We began with a nanobody modelled against the protein component of ribonuclease P from Candidatus Woesebacteria.

The target: MLPHRYSLAQEREFARVKKEGKTLQSESFGASFIYEGENIPSRFGFIVSNKISKLAVERNRIKRAMKEGVRGMLEKVDFGFLAVFFAKPTATKRTGEEITNEVKEVITKII

The starting binder: EVQLVESGGGLVQAGGSLRLSCVASGITVEDSRLAWYRQPPGNERDWVATIIREFTAYADSVKGRFTVSRDNAKNTLYLQMNSLEPEDTATYYCWDRNNNIWGQGTLVTVSS

Structure prediction before any mutation:
């Protein structure tokens, strides 16, 4: 479980990261990153809209898989980053493990 | 073995400039997460600037005055310091976050 202290909460922060961040594309999602410096804990947001799936259980599956990828990389990204992950429709065709591994690959490219 | 060696420190008048270098071996600066820290006399190390891939970030106290960069061919990290102030007096260190390796530091003294 990704601890709550690593969550983006404010709409303005989501908008800022999407507008100003460096965006990388993966099969299941896009991800935008801002780096703020070594002294600030990282925070992450995850967006899975109703257009991705009408089923809440499916949206939650995708979101949890992305969160697990970040949690698995926290040792390397616990400071300095603001990031937003936004799912693509293709995520419904991927397993949780595949989505989790995609997140780890994207984070590896950033650091 | 990863090694970082800083140089370029010295005595400079307030308002002056210096460029610090950090020559790396055992890593490639292009692919590394590298930062500058400084330790004022009698104080803890403070973060100054970081370069990661295409990202750079600066402490508020140095924004607009300091620039971090790298030369991949020389495997060297730089810190250009302009408009120096007495409060910038410190030993400056480069740090490789991935390996948690520090250089030995280079002393910068800014006189008024």

With each chain numbered sequentially, the binder's CDR2 lay across the target's Y35 and reached its C-terminus. Framework residue W47 rested on the target's G37–N39 loop, where binder R33 and R97 paired with E38. All structures, and every gain or loss in binding, were computed rather than measured.

## Trial 1

Binder T50 touched target Y35 and E38. When T50->H was introduced, predicted binding weakened sharply. No reliable pose emerged; perhaps the ring was too bulky here.

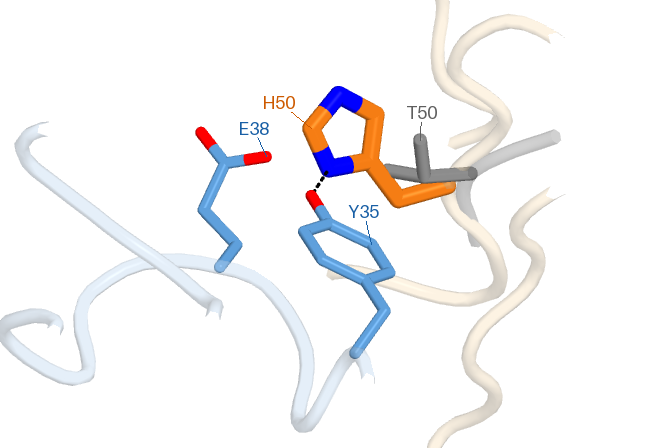
T50->H near target Y35 and E38, with the old side chain gray, the new orange and target residues blue. Throughout, dashed lines are the polar contacts of just the one model drawn; some don't hold up in repeat predictions, and the text doesn't count them.

## Trial 2

As for E54->M, which replaced a salt-bridge partner of target K22, the binder was predicted to bind better. Methionine packed against target K22, L24 and I110, while its backbone hydrogen-bonded to K22 and I110. A flexible, nonpolar chain apparently suited this patch, and the variant became the current lead.

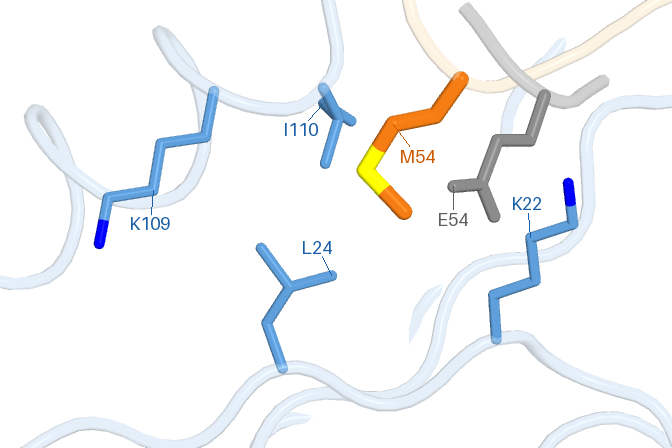
E54->M near target K22, L24 and I110.

## Trial 3

F55->D/W95->N/R97->P changed a ring nestled among target K22, F33, I34, Y35, F81 and I110, a tryptophan grazing E38, and an arginine bridging E38 and D78. Computed binding roughly matched the current lead's. D55 paired with target K22 and touched Y35, while N95 and P97 made no lasting contact. New hydrogen bonds from binder R53 may have helped offset the losses. The changes were not kept.

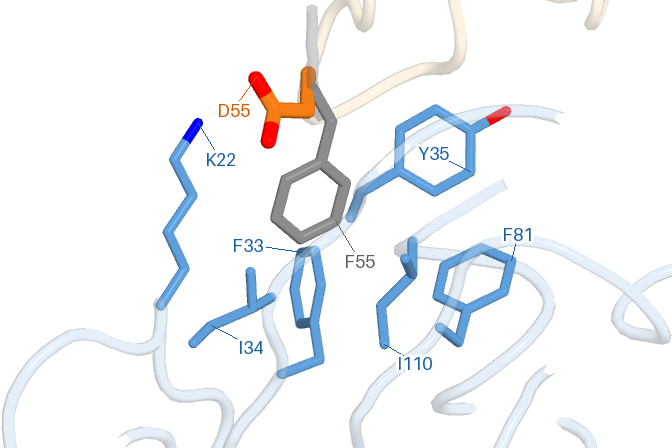
F55->D near target K22, F33 and Y35.

## Trial 4

Binder R53 touched target K109 and I111. With R53->K, predicted binding was essentially unchanged, and arginine stayed. Lysine kept only the packing against I111, suggesting that arginine's other contacts added little.

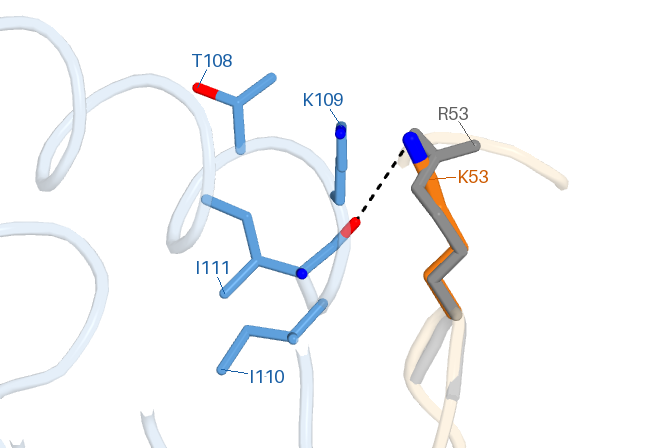
R53->K near target K109 and I111.

## Trial 5

I52->P/R53->G/F55->L altered residues touching target Y35, F81 and the C-terminus. The binder was predicted to bind far worse and could not be placed reliably. Rigid proline beside flexible glycine may have distorted CDR2.

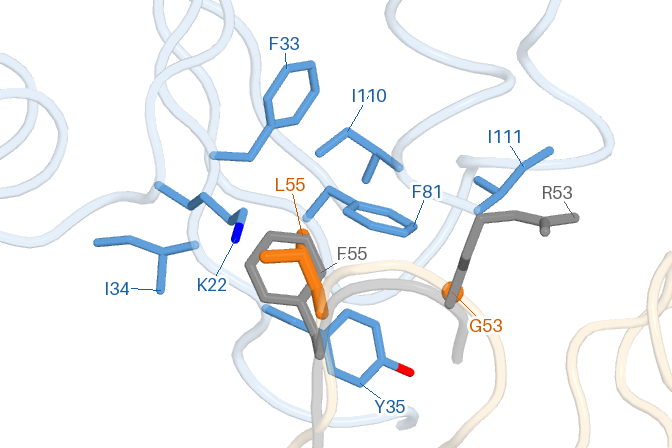
F55->L/R53->G near target Y35, F81 and I111.

## Trial 6

R53->K/F55->Y/R97->L involved contacts with the target's C-terminus, its Y35 patch and its acidic E38 and D78. It produced much looser modelled binding than the current lead. K53 hydrogen-bonded to the target backbone, but Y55 lost F33, I34 and F81, and L97 touched E38 without salt bridges. Those losses probably added up.

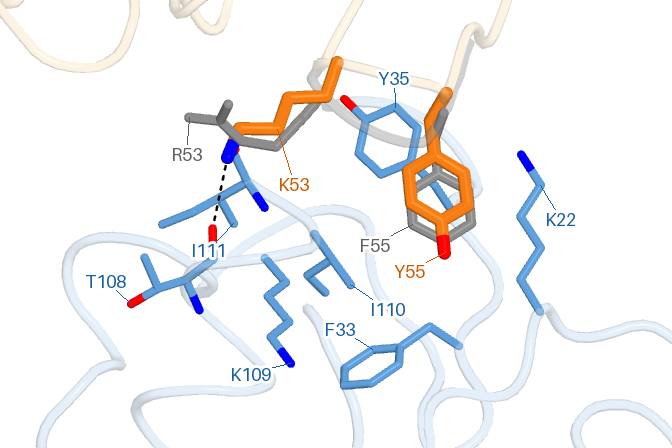
F55->Y/R53->K near target K22, Y35 and I111.

## Trial 7

Binder M54 lay against target K22, L24 and I110, while binder T56 grazed Y35. When M54->I/T56->Y was introduced, predicted binding weakened. I54 touched only K22, and Y56 had no steady partner. Branched isoleucine may have lacked methionine's reach.

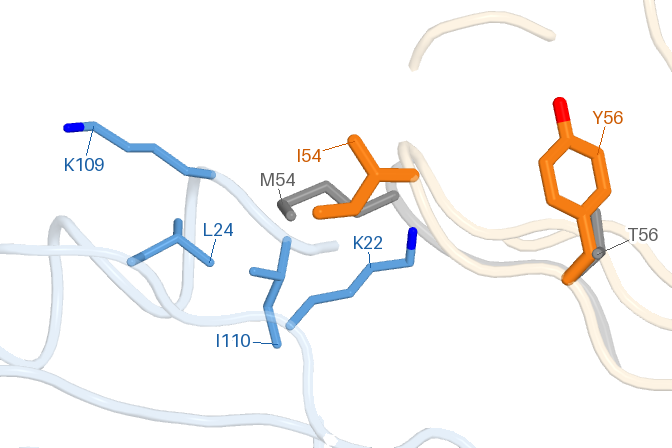
M54->I/T56->Y near target K22, L24 and I110.

## Trial 8

As for R53->Q/M54->E/A57->P, at positions touching the target's C-terminus, K22 and Y35, the binder ended up with worse computed binding. Q53 formed new hydrogen bonds and P57 reached target E36 and G37, but E54 touched only K22. Lost nonpolar packing plausibly outweighed the gains.

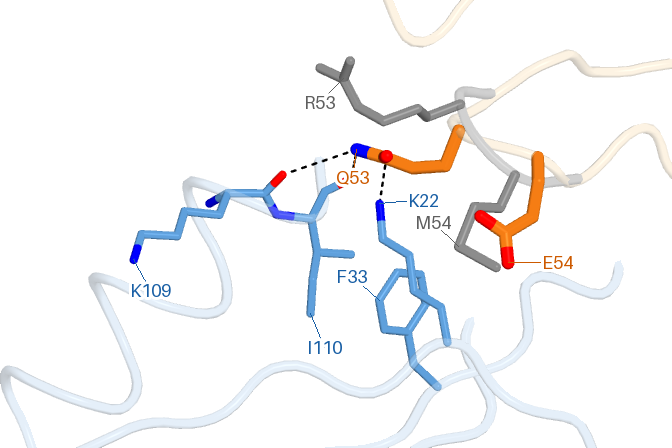
R53->Q/M54->E near target K22 and I110, with the old binder laid onto the new pose.

## Trial 9

T50->E/R53->D replaced neighbours of target E38 and I111, respectively. It produced far looser predicted binding, with no dependable pose. Glutamate beside the target's E38 may have been repelled.

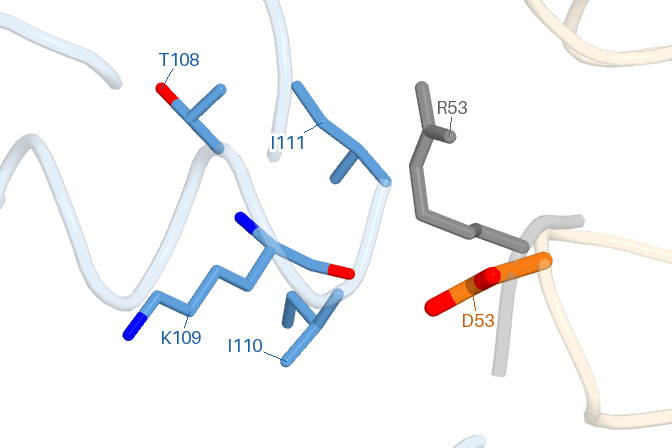
R53->D near target K109 and I111, overlaid on the earlier pose.

## Trial 10

Binder I52 and F55 both touched target Y35 and F81. When I52->E/F55->S went in, modelled binding fell steeply and the placement became uncertain. Polar side chains probably covered this aromatic surface poorly.

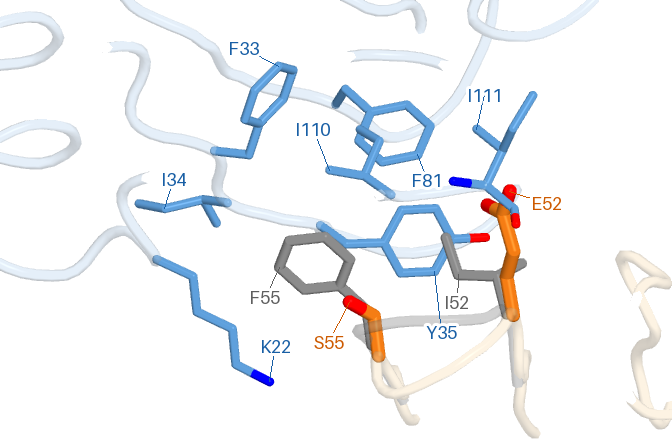
F55->S/I52->E near target Y35 and F81, overlaid on the earlier pose.

## Trial 11

R33->H/F55->Y changed the arginine holding target E38 and the K76 and F79 backbone, along with the ring on the Y35 patch. The binder was predicted to bind worse. H33 hydrogen-bonded to target Y35 and E38, Y55 lost I34 and F81, and binder M54 slipped off L24 and I110. Tyrosine's hydroxyl may have unsettled CDR2, though its effect was not isolated.

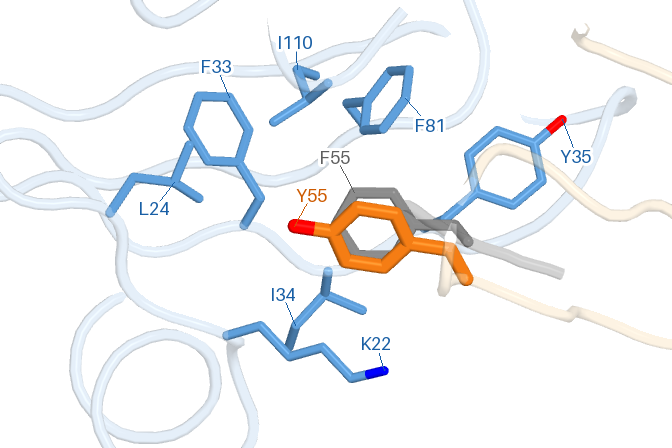
F55->Y near target F33, Y35 and I110.

## Trial 12

R33->P/R97->K replaced both arginines paired with target E38. Compared with the current lead, it produced tighter predicted binding. P33 merely brushed target I111, while K97 kept the salt bridges to E38 and D78 and packed against E38. Lysine alone may have satisfied this acidic patch. Both changes were carried forward.

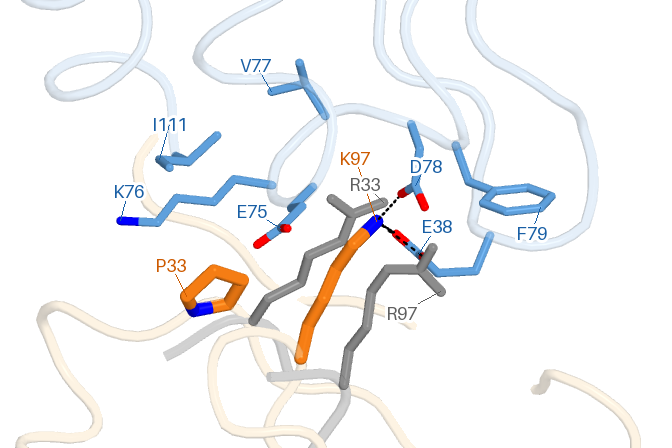
R97->K/R33->P near target E38, D78 and I111.

## Trial 13

Binder D31 had no steady contact, whereas M54 sat against target K22, L24 and I110. With D31->Y/M54->N, computed binding weakened greatly. Y31 found no partner either, and N54 retained only a backbone hydrogen bond to K22. Asparagine was probably too short and polar to replace methionine.

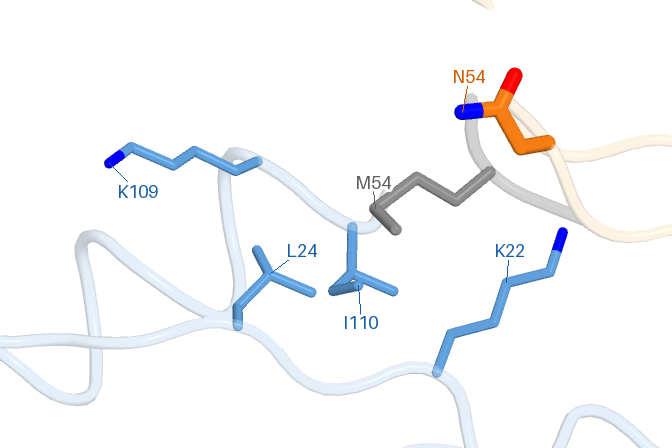
M54->N near target K22, L24 and I110.

## Trial 14

As for I52->L/R53->W/F55->M, in the stretch covering target Y35, F81 and I111, predicted binding ended up far worse. No trustworthy pose emerged, hinting that shape mattered here as well as hydrophobicity.

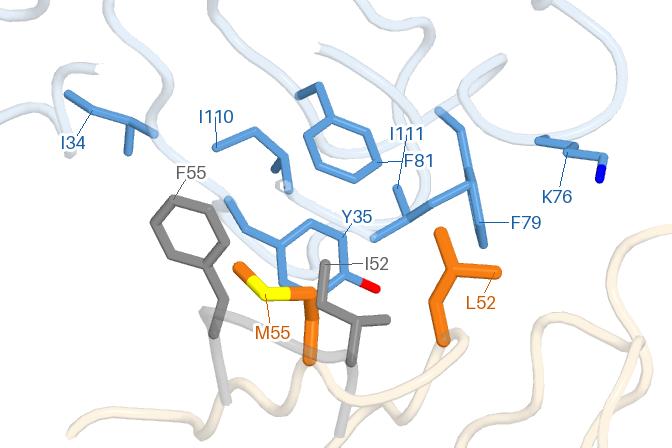
F55->M/I52->L near target Y35, F81 and I110.

## Trial 15

T28->A/P33->S/R53->K changed a threonine without steady contacts, a proline grazing target I111, and an arginine against K109 and I111. It produced tighter modelled binding and became the current lead. A28 and S33 gained no contacts, while K53 packed against target I111 and hydrogen-bonded to the T108 backbone. Since R53->K alone had been neutral earlier, the contacts did not clearly explain the gain.

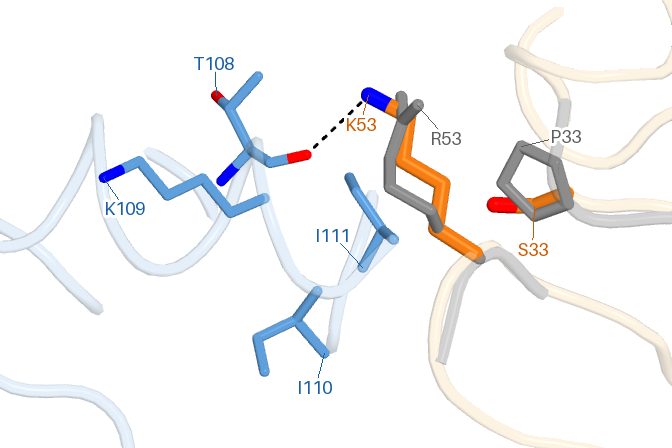
R53->K/P33->S near target T108 and I111.

## Trial 16

Binder K53 held target T108 and I111, and binder A57 touched Y35 and E36. When K53->F/A57->L was introduced, predicted binding dropped sharply, leaving no reliable pose. Either hydrophobic replacement might have crowded the interface.

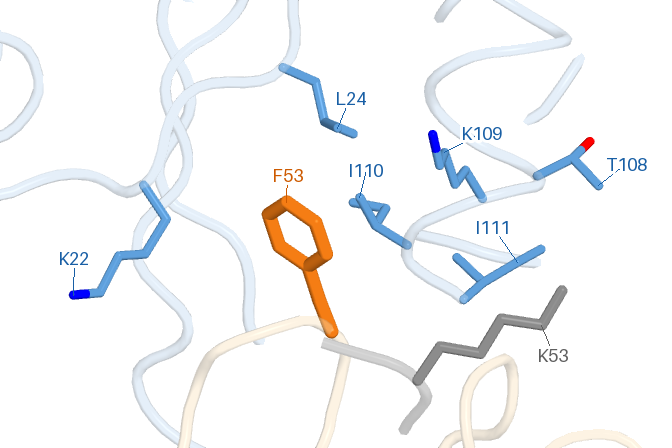
K53->F near target T108 and I111.

## Trial 17

T50->W/I52->V/K53->V altered residues spanning target Y35, F81 and the C-terminus. The binder was expected to bind far worse, and its position was unresolved. Tryptophan may have overfilled threonine's space, although the valines could also have contributed.

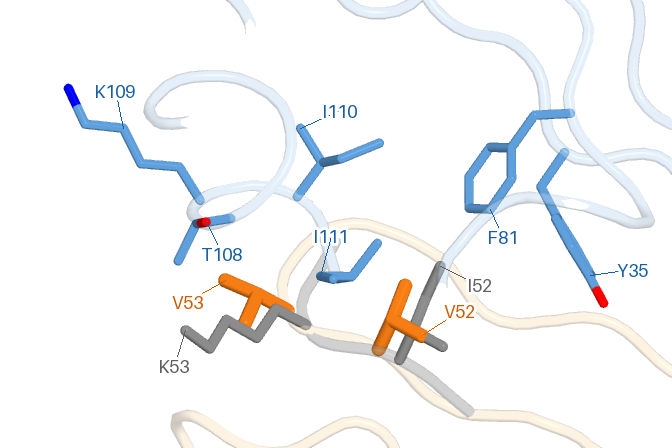
I52->V/K53->V near target Y35, F81 and I111.

## What the target favored

The best design came from trial 15 and carried T28->A/R33->S/R53->K/E54->M/R97->K. It was predicted to bind far better than the start, with a confidently modelled interface.

Its sequence: EVQLVESGGGLVQAGGSLRLSCVASGIAVEDSSLAWYRQPPGNERDWVATIIKMFTAYADSVKGRFTVSRDNAKNTLYLQMNSLEPEDTATYYCWDKNNNIWGQGTLVTVSS

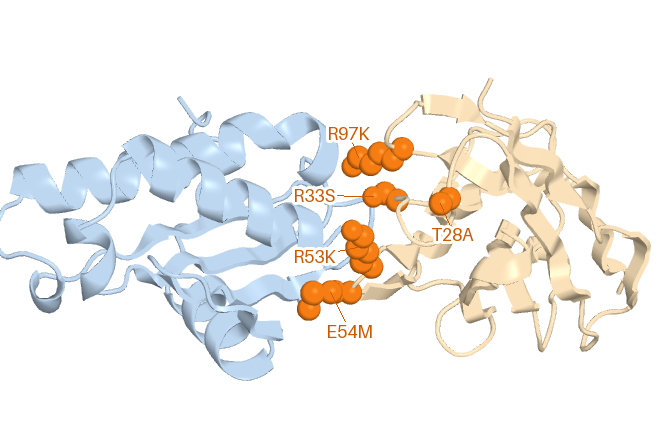
The final complex, with the target pale blue, the binder pale orange and side chains differing from the start as orange spheres.

The predictions favored a largely nonpolar CDR2 surface, with binder I52 and F55 around target Y35, flanked by small T50 and A57. The clearest preference was at binder position 54, where long, unbranched methionine reached target L24 and I110. Designs with glutamate, isoleucine or asparagine there fared worse.

Around that core, binder W47 covered the target's G37–N39 loop, and positively charged K97 met E38 and D78. Lysine or arginine suited binder position 53, beside the target's C-terminus, while position 33 did not need its salt bridge.

The predictions argued against larger residues at binder position 50, tyrosine at 55, and replacing I52 along with its neighbours. Aspartate at 55 was tolerated in one combination, where it paired with target K22. Most of these cautions came from grouped changes, so they applied more firmly to the combinations than to any single residue.